# Mutations in a nanobody against a bacterial AsnC family transcriptional regulator

The target is a bacterial AsnC family transcriptional regulator.

Target sequence: MTNAIVLLHVLPDAINVVAQKLVEIRGISEVHSVGGRFDLVAIIRARDNDDLATIVTEKMLKILGITSSETLISYRVISSYDMESTFSLGAEGA

Starting nanobody: EVQLVESGGGLVQPGGSLRLSCTASGMTGSIYDMGWYRQAPGNQRELAATIYSNGRTEYADSVKGRFTISRDKNTVYLQMNSLKPEDTAVYYCHLILEIRRGTHRVYWGQGTQVTVSS

This is the structural model for those sequences.
């Protein structure tokens, strides 16, 4: 499993359409519409590095409106893996 | 600045042939892939053919066996044989550069019209 974060520049009038198309690609777990230097951030969980390359260059970058990408391959993911199983939406998300 | 110069479009009868070319210049990175997309009126732009830096090719199902993509350095060619009216579209050159490891830029040509009609 190869985890990556992909930073994207997207034409301003295409951001929402591109985000929707991105989330439909196998291996892209979520897409964030962000402020700052980039327009979208895609979180990718690929089978391996070859699968990651296919997702980015053969699927993602073929979507009309994307002008550039920068792929950050995760060496290690550090998180609270039990967060969703222990997280109470009613007590903390309200 | 990166430039893509396309040529070879035109009007042709069904069953005819055309050869498109696209030359990339002004690049500071390496070519990751080059290819051709097409857009018919009222439709979304779709892949027609791509050739990757390792020579591997990919074709849309609708053009397999009729179209052949090739590349010589910075120029990509699309040989289109047995053309059909449904191949009528604006054909766009597409370039992906790798400017450094993991960083890619996407470029499009201005488009060249292909019209197949009797």
């Amino acid at each position: 499993m190869t985890n990556a974060i992909v930073l994207l520049h997207v034409l301003p009038d295409a951001i929402n359409v591109v985000a929707q198309k991105l989330v439909e690609i196998r291996g892209i777990s979520e897409v964030h519409s962000v402020g700052g230097r980039f327009d979208l951030v895609a979180i990718i969980r690929a089978r391996d590095n070859d699968d990651l390359a296919t997702i980015v260059t053969e699927k993602m970058l073929k979507i009309l409106g994307i002008t550039s990408s920068e792929t950050l391959i995760s060496y290690r993911v550090i998180s609270s893996y039990d967060m969703e199983s222990t997280f109470s939406l009613g007590a903390e998300g309200a | 600045e990166v430039q893509l110069v396309e040529s070879g479009g035109g009007l042709v009868q069904p069953g005819g042939s055309l050869r498109l070319s696209c030359t990339a210049s002004g690049m500071t990175g390496s070519i990751y892939d080059m290819g051709w997309y097409r857009q018919a009126p009222g439709n979304q732009r779709e892949l027609a053919a791509t050739i990757y830096s390792n020579g591997r090719t990919e074709y849309a199902d609708s053009v397999k066996g009729r179209f052949t993509i090739s590349r010589d350095k910075n120029t990509v060619y699309l040989q289109m044989n047995s053309l059909k009216p449904e191949d009528t579209a604006v054909y766009y050159c597409h370039l992906i550069l790798e400017i450094r490891r993991g960083t890619h830029r996407v470029y499009w040509g201005q488009g060249t019209q292909v019209t197949v009609s009797s």

All structures and outcomes here are predictions, with no affinity measurements behind them.

## I96F/H104V

Each variant is built on the template, the best design so far, initially the starting nanobody. Both mutations lie in CDR3: I96 rests against target L61, while H104 contacts target T57 and L61 and shares a backbone hydrogen bond with target S69.

Predicted affinity decreases sharply. F96 touches target L61 and K62, and binder Y52 gains a hydrogen bond to that lysine, but V104 loses target T57. Either mutation could be responsible.

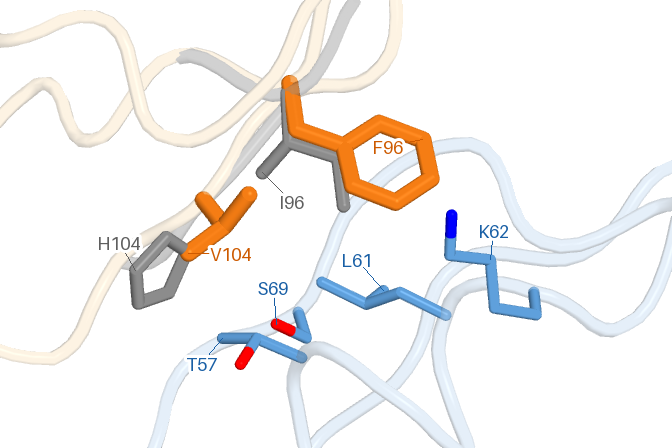
I96F/H104V beside target T57, L61, K62 and S69, with old side chains gray, new ones orange and target residues blue. Each close-up shows one of several predicted models, with close polar atoms joined by dashes; the text counts only contacts that most of the models share.

## Y52K/R105H

Y52 in CDR2 lies against target E58, and R105 in CDR3 against target S68.

The variant scores level with the template and is not adopted. H105 keeps its predecessor's contact. K52 forms a salt bridge with target E58 while binder R56 loses its own, so one charge pair may simply replace another.

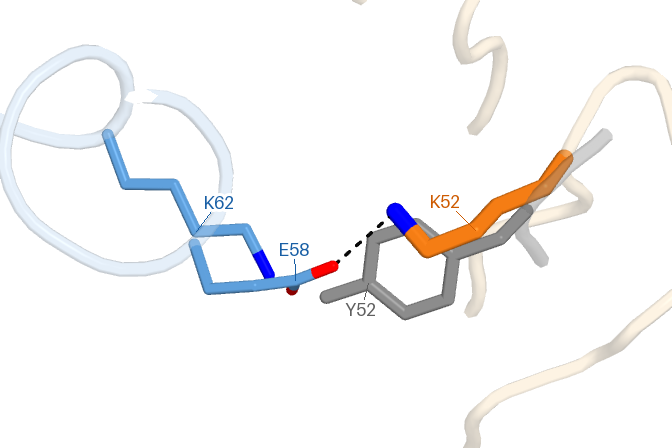
Y52K with target E58 and K62.

## V106I

In CDR3, V106 touches target L61 and T67 and hydrogen-bonds to the latter, backbone to backbone.

The mutation is predicted to be tolerated, without benefit, so valine stays. I106 preserves the bond and the T67 packing but exchanges target L61 for I66, plausibly an even hydrophobic trade.

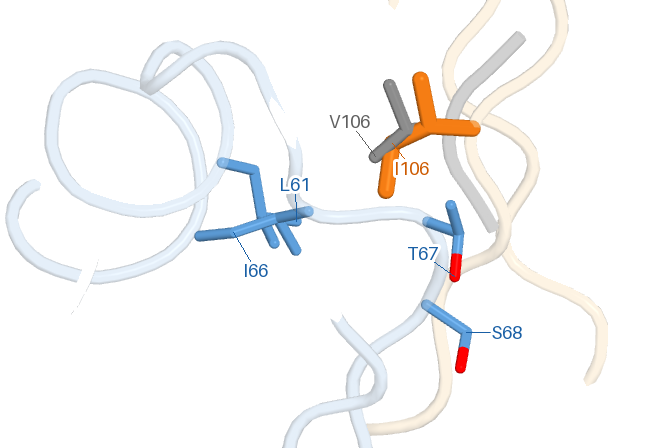
V106I among target L61, I66, T67 and S68.

## H104T/V106Y

Binder H104 and V106 both contact target L61, and their backbones pair with target S69 and T67, respectively.

The result is a large predicted loss. The complex cannot be modelled reliably, leaving no contacts to explain the result or separate the two mutations.

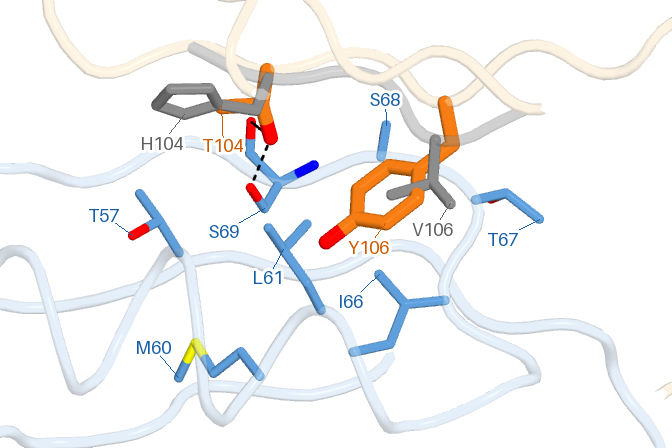
H104T/V106Y with target T57, L61, T67, S69 and nearby residues.

## I96S/V106Y

These mutations replace two aliphatic CDR3 side chains that both lean on target L61.

The variant scores far below the template. Y106 contacts target L61, I66 and S69, hydrogen-bonding to the serine, but S96 has no lasting partner. Binder Y32, D33 and Y52 also lose interactions with the target helix. Shrinking residue 96 may loosen that region, though the tyrosine could contribute.

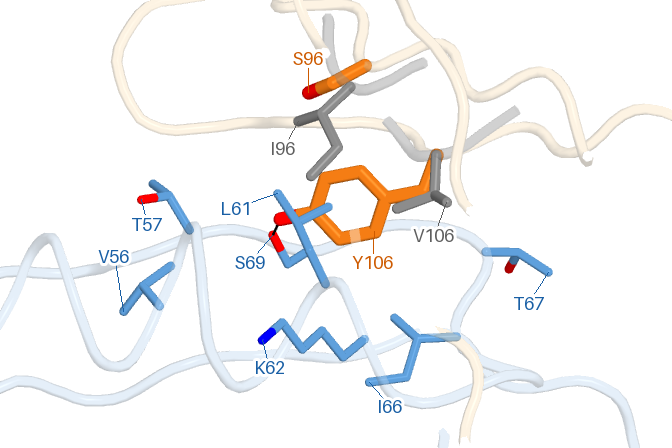
I96S/V106Y with target T57, L61, K62, I66, T67 and S69.

## I96E

Glutamate brings a negative charge to the CDR3 position where isoleucine meets target L61.

This is predicted to be damaging. E96 touches target T57 and L61 and forms a salt bridge with K62, yet binder Y32 loses its hydrogen bond and binder V106 its packing against target T67. The charge pair probably cannot repay the cost of partly burying a carboxylate beside leucine.

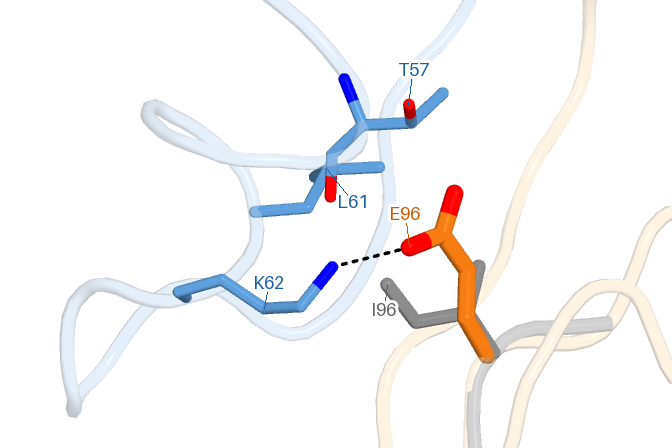
I96E beside target T57, L61 and K62.

## D33Q

D33 in CDR1 forms a salt bridge with target K62, and glutamine removes its charge.

Predicted affinity is essentially unchanged, and the template keeps aspartate. Q33 only grazes target T57 and K62, but the binder's own E58 now pairs with that lysine, which may compensate.

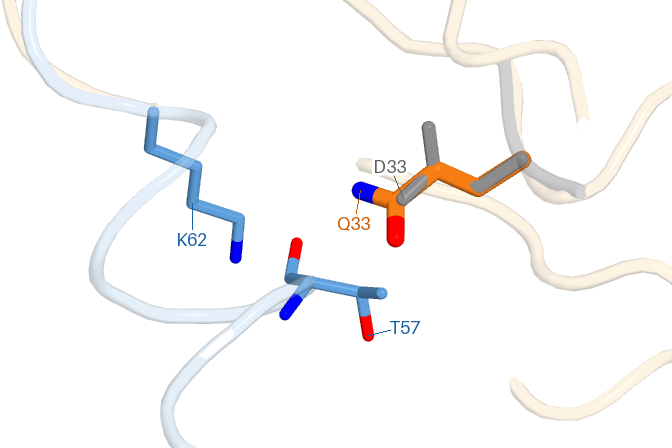
D33Q near target T57 and K62.

## I96F/R100L

Within CDR3, I96 contacts target L61, whereas R100 merely brushes target E70.

A large predicted loss follows. F96 spreads across target T57, L61 and K62, L100 makes no persistent contact, and binder Y52 leaves target E58. Both variants containing I96F fare badly, suggesting that the ring crowds the helix, although neither tests it alone.

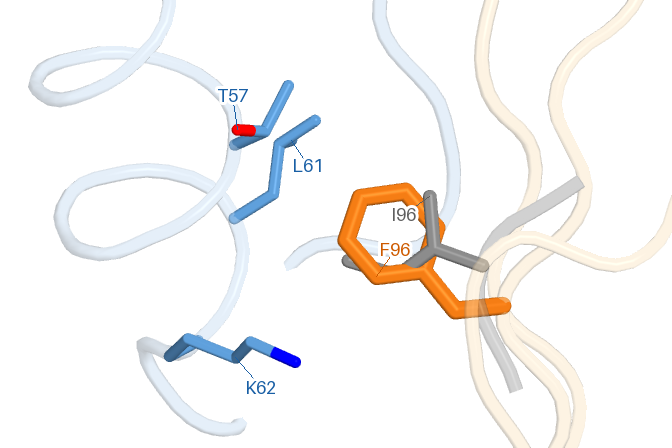
I96F against target T57, L61 and K62.

## Y32H

Y32 in CDR1 lies against target T57 and hydrogen-bonds to it.

Predicted affinity increases, and Y32H enters the template. H32 still touches the threonine, though without a hydrogen bond in this model. A smaller polar ring may fit more easily, but the contacts alone do not explain the gain.

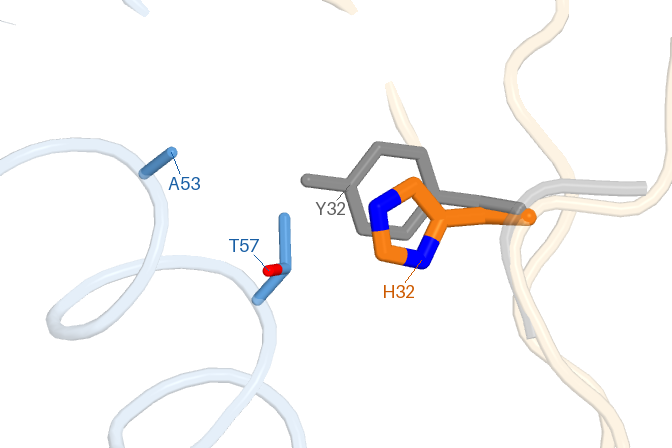
Y32H with target A53 and T57.

## H104I

Isoleucine replaces the CDR3 histidine that spans target T57 and L61 while pairing with the backbone of S69.

The mutation is predicted to be severely damaging. I104 retains the backbone bond and the leucine contact but loses target T57. This single change suggests that a branched hydrocarbon substitutes poorly for a flat, polar ring beside the threonine.

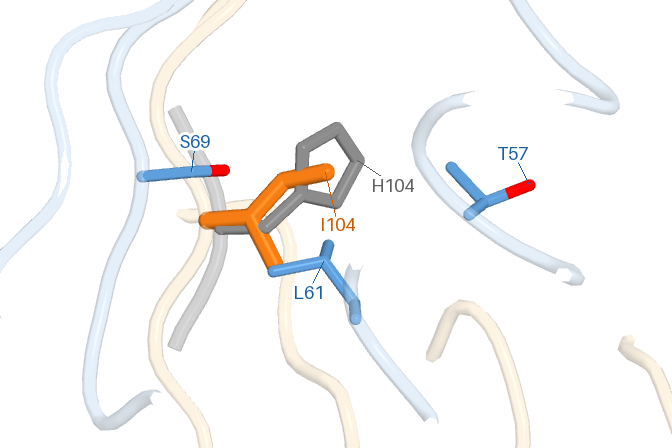
I104 in place of H104, with target T57, L61 and S69.

## H104S

Here binder H104, with its contacts to target T57 and L61, gives way to a small polar residue.

The variant scores below the template. S104 keeps only the backbone bond to target S69, so lost packing is a likely cause. Serine costs less than isoleucine, hinting that an ill-fitting side chain is worse here than a small one.

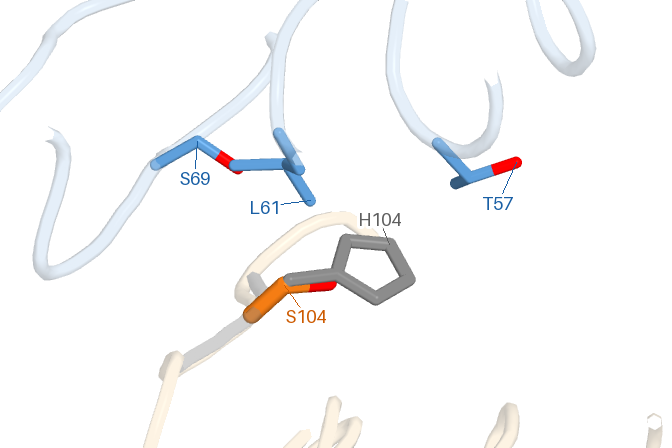
H104S near target T57, L61 and S69.

## I99L/T103V

In CDR3, I99 has no consistent contact with the target, and T103 only skims target S69 and E70.

The pair gives a predicted gain, and both mutations join the template. L99 remains unengaged, while V103 settles against target E70. Valine favors extended backbones and might steady the pairing with the target strand, though L99 could help by shaping the loop.

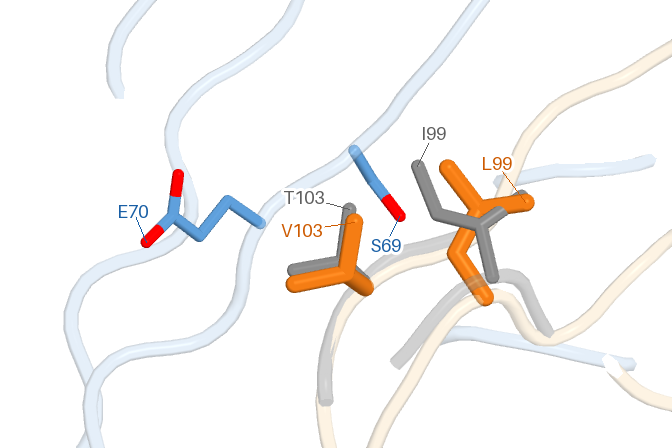
I99L/T103V with target S69 and E70.

## R56G/H104L

R56 in CDR2 makes a salt bridge with target E58, while H104 in CDR3 touches target T57 and L61.

Predicted affinity decreases steeply. G56 loses the bridge, and L104 keeps target L61 and the backbone bond but not T57. Two interactions present in the current template also disappear: binder H32's hydrogen bond to target T57 and binder I96's contact with target K62. The result resembles H104I, although R56G may add to it.

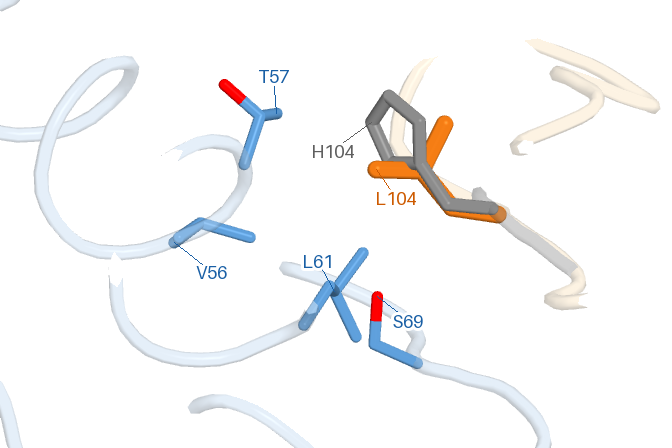
H104L with target V56, T57, L61 and S69.

## I96R

Binder I96, which now contacts target L61 and K62, becomes a long, positively charged residue.

This variant scores far below the template. R96 touches target L61 and hydrogen-bonds to the T57 backbone, but binder H32, D33 and Y52 all lose interactions with the helix, and target K62 pairs with binder E58 instead. Bulk and positive charge beside that lysine probably disturb the whole patch.

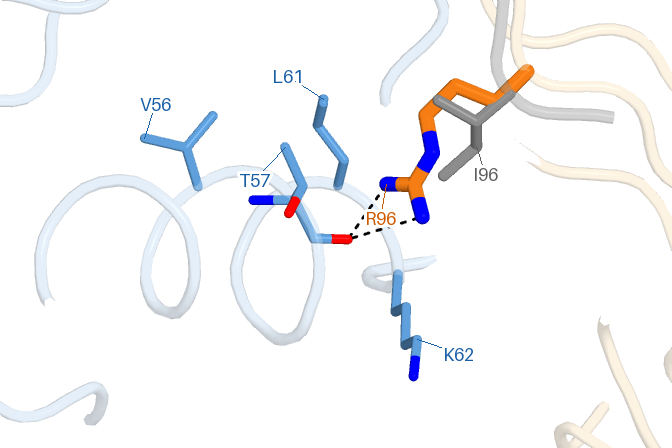
I96R among target V56, T57, L61 and K62.

## R56I/V103Y

Binder R56 supplies the salt bridge to target E58, and binder V103 rests on target E70.

The combination brings a predicted loss. Y103 reaches both target S69 and E70, while I56 finds no stable partner. The missing salt bridge is a plausible cause, but the tyrosine's effect cannot be separated from it.

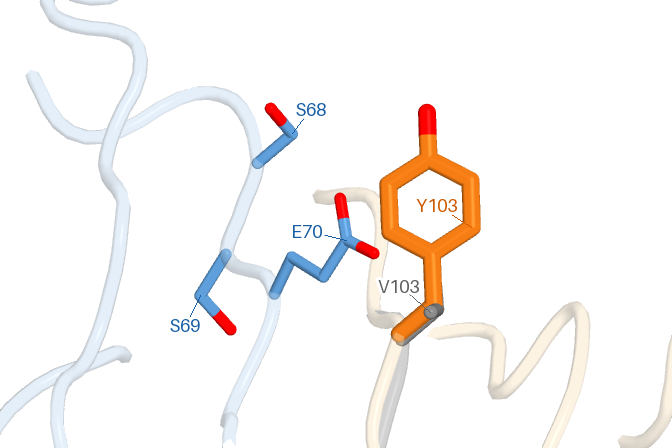
V103Y alongside target S68, S69 and E70.

## Y52F/R56Y

Both CDR2 residues engage target E58, Y52 through packing and R56 through charge.

Predicted affinity decreases. F52 maintains the packing, whereas Y56 makes no sustained contact. This again points toward the lost charge pair, although removing the hydroxyl of Y52 may also matter.

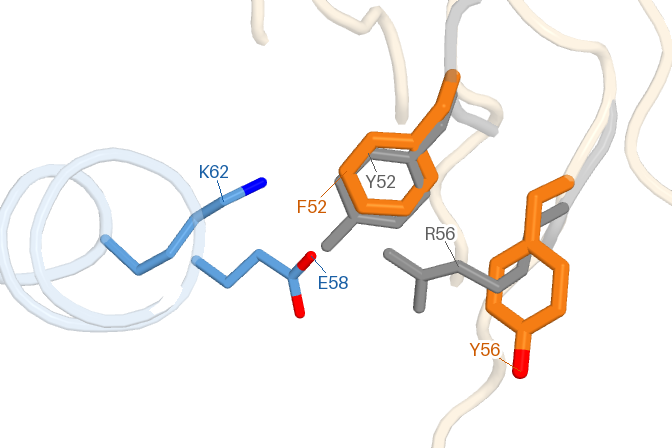
Y52F/R56Y with target E58 and K62.

## H32Y/H104Y

Both binder histidines touch target T57. H32 also hydrogen-bonds to it, and H104 extends to target L61.

The variant scores below the template. Y32 packs without the hydrogen bond, while Y104 keeps the histidine's contacts and adds target V56. Undoing Y32H could account for the loss, so the effect of tyrosine at 104 remains uncertain.

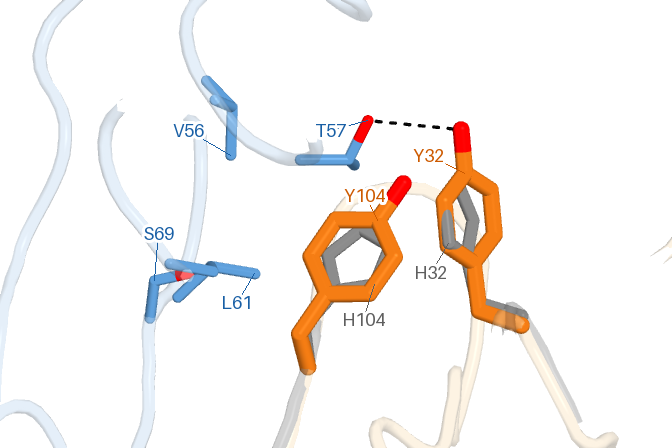
H32Y/H104Y beside target V56, T57, L61 and S69.

## Y52I

Isoleucine replaces the CDR2 aromatic ring that lies against target E58.

The mutation is predicted to be damaging. I52 hardly reaches that glutamate. Binder E58 also no longer sits close to target E58, but any relief of charge repulsion seems too small to offset the lost packing.

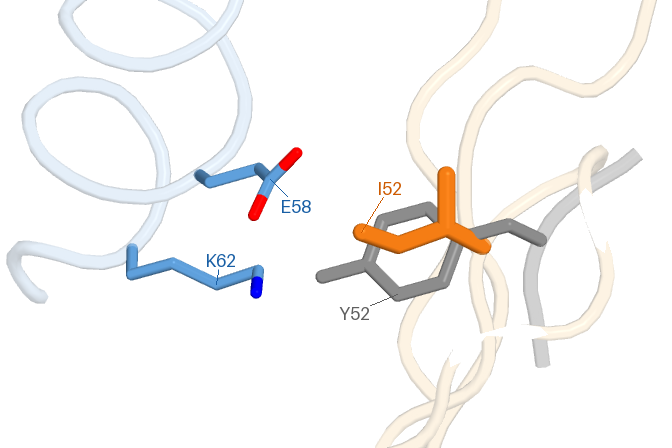
Y52I near target E58 and K62.

## G102L/V106I

In CDR3, G102 makes only a backbone hydrogen bond with target T71. V106 makes one with target T67 and also packs against it.

The pair is predicted to be advantageous and is carried forward. Both bonds persist, L102 lies across target T71 and I73, and I106 contacts target L61, I66 and T67. Binder framework residue Y37 gains a hydrogen bond to the backbone of target K62. Since V106I alone is neutral on an earlier template, the new leucine packing is the likelier source, though the two may cooperate.

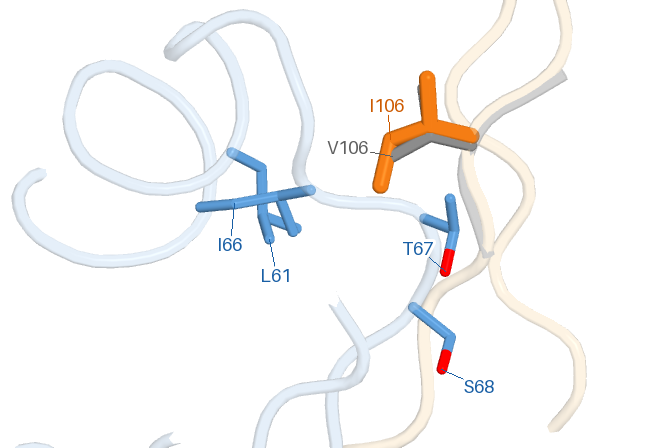
V106I with target L61, I66, T67 and S68.

## Y32H/I99L/G102L/T103V/I106 design

The best design overall combines Y32H/I99L/G102L/T103V/V106I and shows a large predicted gain over the starting nanobody, with a confidently modelled interface.

Final sequence: EVQLVESGGGLVQPGGSLRLSCTASGMTGSIHDMGWYRQAPGNQRELAATIYSNGRTEYADSVKGRFTISRDKNTVYLQMNSLKPEDTAVYYCHLILELRRLVHRIYWGQGTQVTVSS

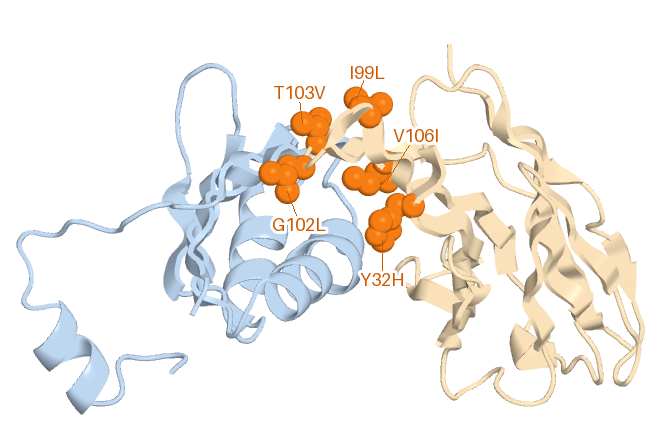
The whole final complex, with the target pale blue, the binder pale orange and side chains that differ from the start as orange spheres.

## What the predictions favor

The predictions favor a CDR3 that runs along the target strand, with backbone hydrogen bonds from binder positions 102, 104 and 106 to target T71, S69 and T67. Aliphatic side chains suit this stretch at 102 (leucine), 103 (valine) and 106 (valine or isoleucine), although the gains come from paired mutations. Tyrosine at 103 or 106 appears only in pairs with predicted losses.

Binder I96 and H104, facing the target helix around L61, look the least forgiving. Position 96 favors a medium-sized aliphatic residue over charged ones, and probably over small or aromatic ones. Position 104 favors histidine, which reaches target T57 as well as L61. Aliphatic residues and serine are best avoided there.

Around this core, the models favor histidine at binder 32 against target T57, a side chain at 52 that reaches target E58, and a positive partner for that glutamate, normally R56. Target K62 pairs with binder D33, although binder E58 appears able to stand in. Framework Y37, R45 and W108 cover target L64, and binder H94 touches target K62, but these positions are untested. Extra contacts are no guarantee of predicted affinity: a new salt bridge or hydrogen bond can accompany a loss when neighboring interactions give way.